The target is a phosphohistidine phosphatase from Halomonas.

Target sequence: MPRELLLLRHGKSDWSKPVCDMARPLKQRGKRGSRRMGAWLAREGRVPERILTSPAERARATAETCAKAMGLARDAVVIEASLYEAGPEALVQAVACCPAAVSRLMVVGHNPGLEALLVWLLPESPPVPDDGKLLPTASLARLTLDGPWSSLGAGKARLVEIQRVRELPADLP

Starting nanobody, numbered sequentially along the chain: EVQLVESGGGLVQTGDSLRLSCAASGSISSGNSIAWFRQAPGKQRELVARVISPDIFLYADFAKVRFTISRDTAKQTVYLQMSSLRPEDTAVYYCAVDRRDYEYWGQGTQVTVSS

Here is the predicted structure of the unmutated complex.
Amino acid sequence: MPRELLLLRHGKSDWSKPVCDMARPLKQRGKRGSRRMGAWLAREGRVPERILTSPAERARATAETCAKAMGLARDAVVIEASLYEAGPEALVQAVACCPAAVSRLMVVGHNPGLEALLVWLLPESPPVPDDGKLLPTASLARLTLDGPWSSLGAGKARLVEIQRVRELPADLP
Amino acid sequence: EVQLVESGGGLVQTGDSLRLSCAASGSISSGNSIAWFRQAPGKQRELVARVISPDIFLYADFAKVRFTISRDTAKQTVYLQMSSLRPEDTAVYYCAVDRRDYEYWGQGTQVTVSS
């Protein structure tokens, strides 16, 4: 059975507050979008066994809100310091260290690193929407991997779907 | 606090090559993703190419063979090398950057390809 990697960009941030970047919170619509994404993943049977998140407040809140909506235990969400504004190299390292027993992993983080990782993992460039945005805020990319987490490499994944929060079904709880 | 200025446009003939430049200033680092878009008369703006990180690029299908995006971080400049130009490539070309969940756009540079 192929392993699945879920790349989730954090929800919409609140730039109105005079806080450092690490402490920048989600907007309410960002939190609501995170809840709806989690509910959608649960409905589709795509609940991850582990969530890695950047320590940034906006990413951690996205991960925790999503996990709660999926019914995951609190310890399923792991804060990984190296994911804060990580480039693709740090993202690859974090994913490669995932325990072999985990079959579905979610990473909650930031662009451009998530977009860079997505493109790097695919053998061909993914389809580009007309608006040119591959992973807007609160968007999720679902990929399958042929092999263990430790063998993560360029072109070694297949893109199954990209789900934007605004395109989620209206009837989510 | 972010400014993007495109240059290098002009009138060229079918089959010619042209290099566009996007000079970036303000709060921009090598970690920001910079892209070229174009908009032909009566059409929607469309992605041409994006440099996501120093070694990761994204191209629209029409651009994959004929266009190359590159970045010179020392000059804070992103280039779009266009070859084998066709009349269908006639458009205003814009550069854009995604920073802090907000997109910044340049004023655009006109490229006109005659038969």
């Amino acid at each position: 059975m192929p392993r699945e990697l879920l790349l989730l960009r954090h929800g919409k941030s609140d730039w109105s507050k005079p806080v450092c970047d690490m402490a920048r919170p989600l907007k309410q619509r960002g939190k609501r979008g995170s809840r709806r994404m989690g509910a959608w993943l649960a409905r589709e049977g795509r609940v991850p066994e582990r969530i890695l998140t950047s320590p940034a407040e906006r990413a951690r809140a996205t991960a925790e809100t999503c996990a709660k909506a999926m019914g995951l235990a609190r310890d399923a969400v792991v804060i990984e310091a190296s994911l804060y504004e990580a480039g693709p190299e740090a993202l690859v390292q974090a994913v490669a260290c995932c325990p072999a027993a985990v079959s579905r992993l979610m990473v909650v983080g930031h662009n451009p690193g998530l977009e860079a990782l997505l493109v790097w993992l695919l053998p061909e460039s993914p389809p580009v929407p007309d608006d040119g945005k591959l992973l807007p805020t609160a968007s999720l990319a679902r990929l399958t991997l042929d092999g263990p987490w430790s063998s993560l490499g360029a072109g070694k994944a297949r893109l199954v779907e990209i789900q934007r929060v605004r395109e989620l079904p209206a009837d989510l709880p | 606090e972010v400014q993007l200025v495109e240059s290098g446009g002009g009138l060229v003939q079918t089959g010619d090559s042209l290099r566009l430049s996007c000079a970036a200033s303000g709060s921009i680092s090598s970690g920001n993703s910079i892209a070229w878009f174009r908009q032909a008369p009566g059409k929607q703006r469309e992605l041409v190419a994006r440099v996501i990180s120093p070694d990761i690029f994204l191209y629209a299908d029409f651009a994959k063979v004929r266009f190359t995006i590159s970045r010179d971080t020392a000059k804070q400049t992103v280039y779009l090398q266009m070859s084998s130009l066709r009349p269908e490539d006639t458009a205003v070309y814009y550069c854009a950057v995604d920073r802090r969940d907000y997109e910044y756009w340049g004023q655009g540079t006109q490229v006109t390809v005659s038969s």

All structures and binding changes here are computed predictions that only experiments could confirm.

## Design 1

Q: What do S53G, Y59L and D101Y do to the starting nanobody?

A: Computed binding drops sharply. In the binder's CDR3 loop, D101 forms a salt bridge with target R9 and a hydrogen bond with target S13. Bulky, uncharged tyrosine may fit poorly there, but the new complex cannot be modelled reliably, and no single replacement can be blamed.

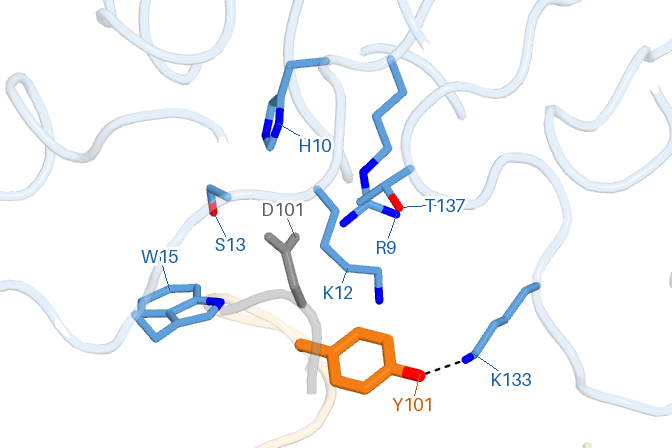
D101Y near target R9, S13 and W15, with the old side chain gray, the new one orange and target residues blue. The close-ups each come from a single predicted structure, whose polar contacts are dashed; the text follows the consensus of the predictions, so the two can differ.

## Design 2

Q: How does the starting design respond to I52V, I56A and E103D?

A: Computed binding goes down. All three side chains get shorter. In CDR2, position 52 loses target P112 and V119, and position 56 loses target W120. Position 103 gives up its salt bridge to target K133, so reduced reach is a plausible common cause.

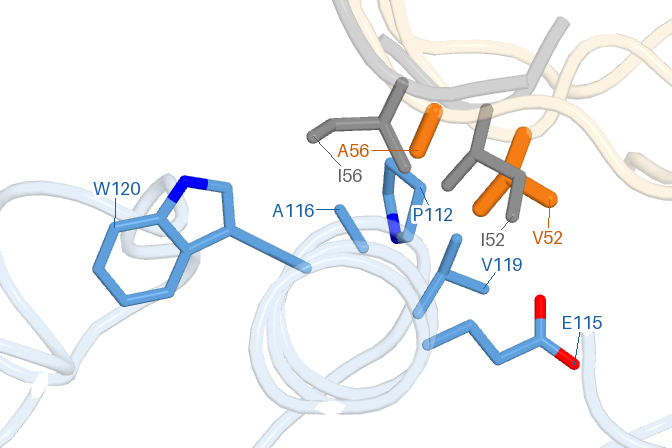
I52V and I56A beside target P112, E115, A116, V119 and W120.

## Design 3

Q: What follows from Y59N, D98T and R100S in the starting design?

A: Computed binding falls steeply. Binder position 100 trades packing and a backbone hydrogen bond with target W15 for a hydrogen bond to target E85. Binder R50 also loses its salt bridge to target E115. These losses may outweigh new contacts elsewhere.

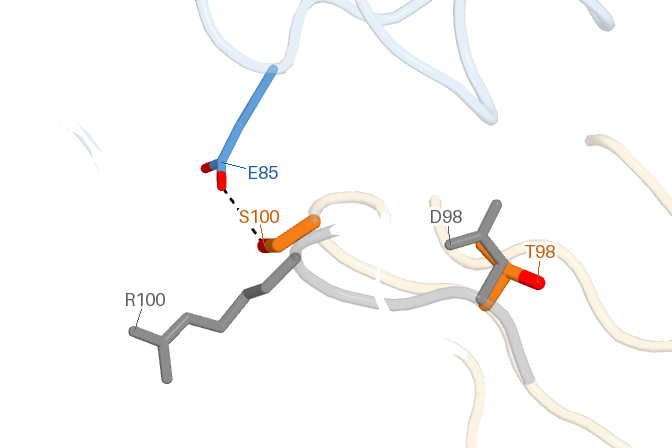
R100S and D98T with target E85, the old binder overlaid on the new pose.

## Design 4

Q: What does D98F do alone?

A: Computed binding holds about steady, so the starting design stays. Aspartate only grazes target R9, and phenylalanine only grazes target K133, suggesting a peripheral position. Binder R100 gains contacts with target R9 and D21, to no clear benefit.

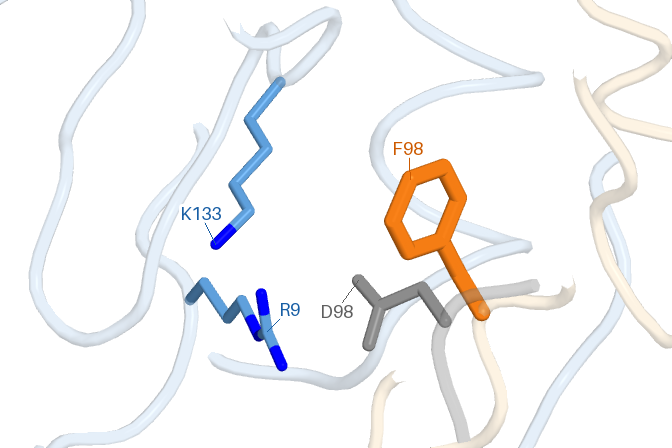
D98F with target R9 and K133.

## Design 5

Q: How do R100W, D101Q and E103L fare together?

A: Computed binding goes far down. The replacements remove three CDR3 charges, from residues that engage target W15, R9, S13 and K133. No dependable structure emerges to show which loss matters.

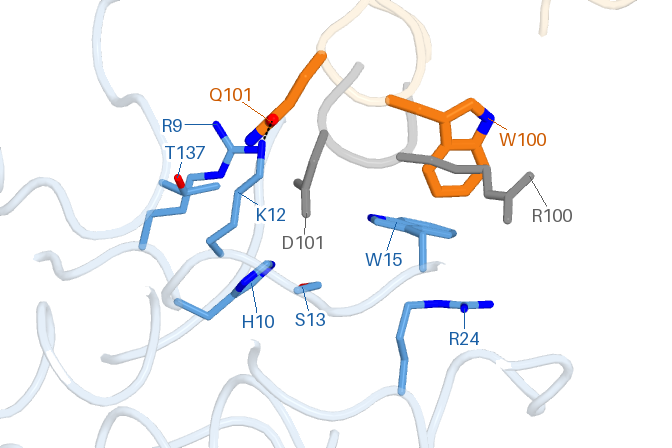
D101Q and R100W near target R9, S13 and W15.

## Design 6

Q: What does D101E do alone?

A: Computed binding goes up, making this the best design so far. Glutamate keeps the charge and adds one carbon. It gives up the salt bridge to target R9 but lies against target K12, S13 and T137, hydrogen bonding with K12 and with both the backbone and side chain of S13. The extra reach seems to suit this polar loop.

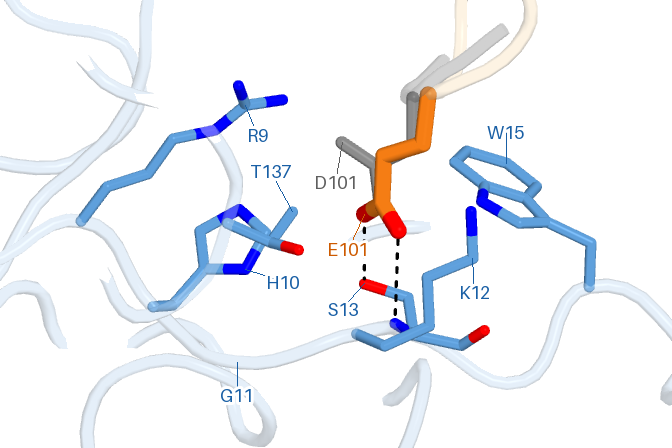
D101E among target R9, K12, S13 and T137.

## Design 7

Q: With binder E101 carried forward, what do S33Y, R100V and E103A do?

A: They send computed binding sharply down. None of the new residues holds a stable contact. Position 100 lets go of target W15, position 103 of target K133, and binder E101 loses two hydrogen bonds, suggesting that CDR3 loosens as a whole.

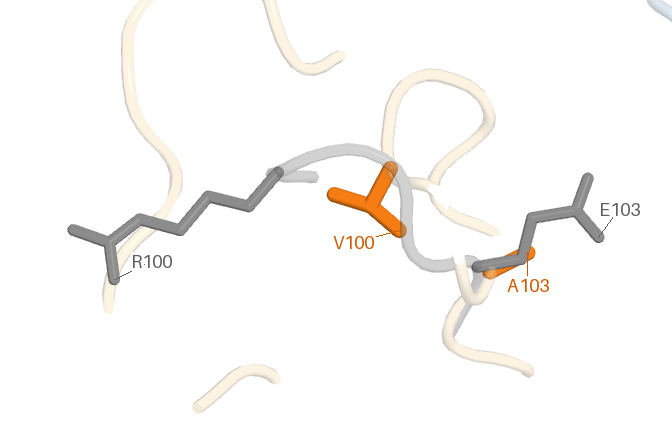
R100V and E103A, the old binder overlaid on the new pose.

## Design 8

Q: What happens when the best design so far takes R50F, S53V and I56V?

A: Computed binding drops a long way. Phenylalanine cannot reproduce binder R50's salt bridge to target E115 or its hydrogen bond to the target G132 backbone. That is a likely cause, although position 56 also loses target W120. Binder V53 adds packing against target P112 and A116.

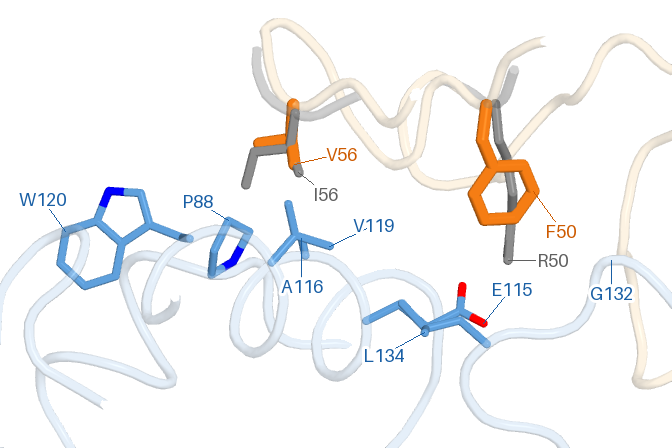
I56V and R50F with target E115, V119, W120 and G132.

## Design 9

Q: What about S33M, R50K and E101N?

A: Computed binding is essentially unchanged, and the replacements are not kept. Lysine preserves the links to target E115 and G132. Asparagine leaves target K12 and S13 to hydrogen bond with target K133, while methionine in CDR1 settles against target P112 and E115. Gains and losses may cancel.

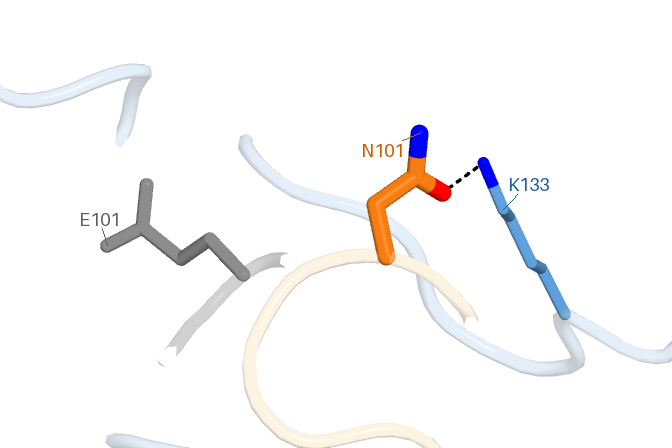
E101N with target K133, the old binder overlaid on the new pose.

## Design 10

Q: Where do D98Y, R100W and E103Q lead?

A: Computed binding declines. Tryptophan still rests against target W15, and tyrosine hydrogen bonds to the target G132 backbone. Glutamine, however, exchanges the salt bridge with target K133 for a hydrogen bond to the target D131 backbone. Losing the charges may cost more than these bonds return.

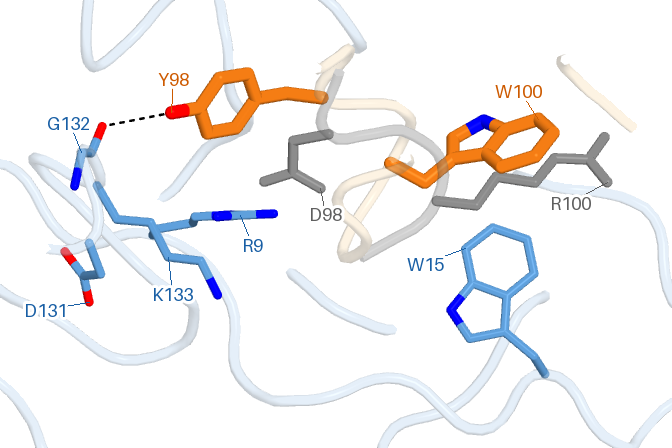
R100W and D98Y near target R9, W15 and G132.

## Design 11

Q: What does R100A do by itself?

A: Computed binding goes down. Alanine keeps the backbone hydrogen bond and packing with target W15, but binder E103 loses its salt bridge to target K133. The long arginine side chain may help position the rest of CDR3.

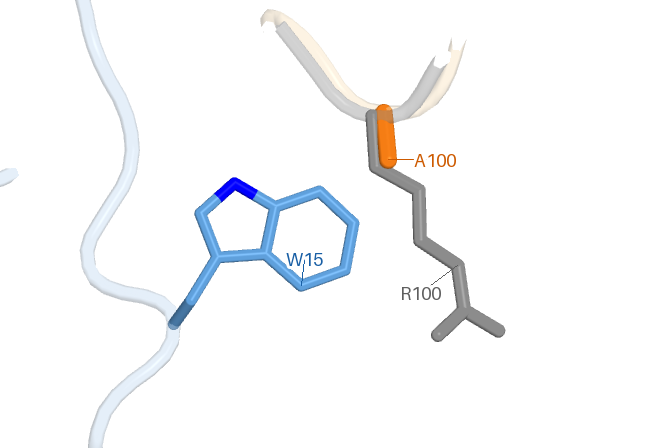
R100A beside target W15.

## Design 12

Q: What is the effect of F57S?

A: Computed binding plunges. Binder F57 only brushes target V119, so its direct contacts do not explain this. With serine, binder R100 and E101 lose hydrogen bonds to target W15, K12 and S13, hinting that the ring supports the binding geometry indirectly.

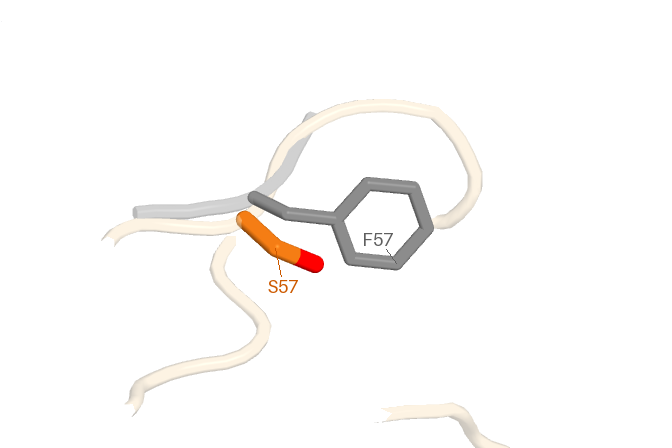
F57S in the binder.

## Design 13

Q: How does the best design so far, still carrying only D101E, respond to I52L, I56V and D98F?

A: Computed binding rises, and all three are kept. Leucine retains target E115 and A116 and swaps P112 for V119, while valine still covers target A116, V119 and W120. Binder S33 and S53 gain packing on target P112 and P88, respectively, and F98 makes no lasting contact. A better CDR2 fit along this largely nonpolar helix face is plausible, though the credit cannot be divided.

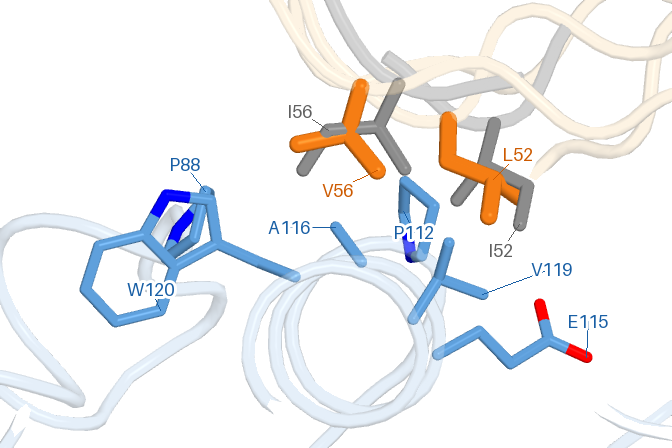
I52L and I56V with target P88, P112, A116, V119 and W120.

## Design 14

Q: What does L52S do to this new design?

A: Computed binding falls heavily. Leucine lies against target E115, A116 and V119, a surface that small, polar serine probably cannot cover. The resulting model is too uncertain to show new contacts.

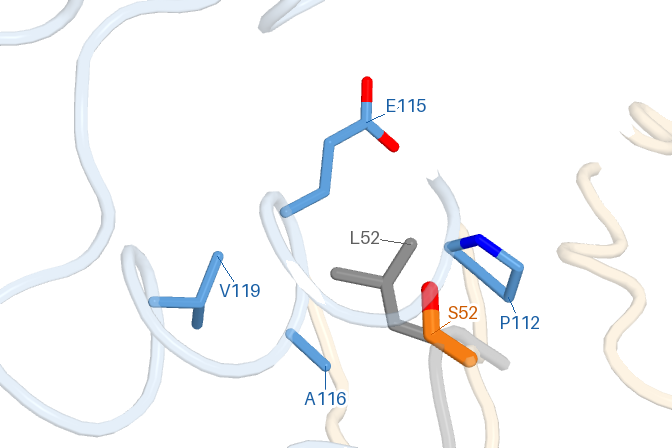
L52S near target P112, E115, A116 and V119.

## Design 15

Q: What do L52I, V56A and F57W do to the best design so far?

A: Computed binding goes down. Isoleucine loses target V119 and alanine loses target W120, while tryptophan only skims target V119 and S125. Thinner packing on the helix may be responsible.

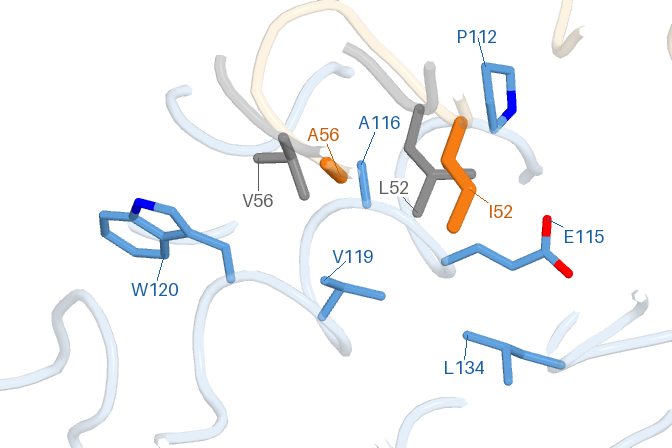
L52I and V56A beside target E115, A116, V119 and W120.

## What this target wants

Design 13 is best overall. It carries I52L, I56V, D98F and D101E, and its computed binding is far above that of the start.

Final sequence: EVQLVESGGGLVQTGDSLRLSCAASGSISSGNSIAWFRQAPGKQRELVARVLSPDVFLYADFAKVRFTISRDTAKQTVYLQMSSLRPEDTAVYYCAVFRREYEYWGQGTQVTVSS

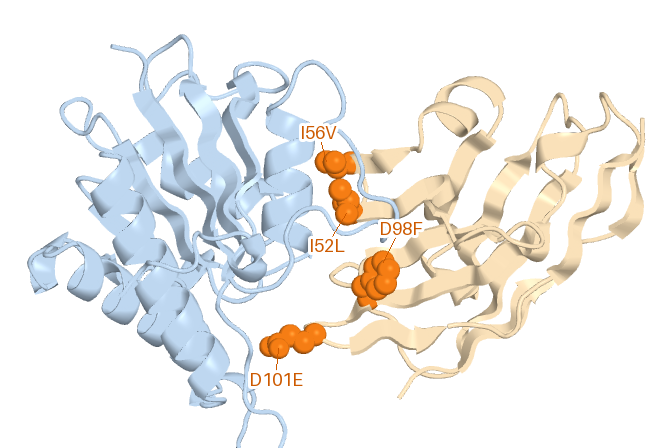
The final complex, with the target pale blue, the binder pale orange and side chains that differ from the start as orange spheres.

The predictions favor nonpolar side chains against the target helix bearing A116, V119 and W120, with binder L52 and V56 the best pairing tried. Nearby, they favor a positive residue at binder position 50, linking target E115 and G132. Binder F37, L47 and L58 cover the target loop around V128 and G132, but are never varied.

In CDR3, the predictions favor long, charged side chains. In the final model, binder R100 lies against target W15 and pairs with D21 and E85. Binder E101 engages target K12 and S13, and binder E103 pairs with target K133. Position 98 accepts either aspartate or phenylalanine.

They disfavor serine at binder position 52 or 57 and alanine at 100. Combined replacements also argue, less directly, against alanine at 56, phenylalanine at 50 and removing several CDR3 charges at once.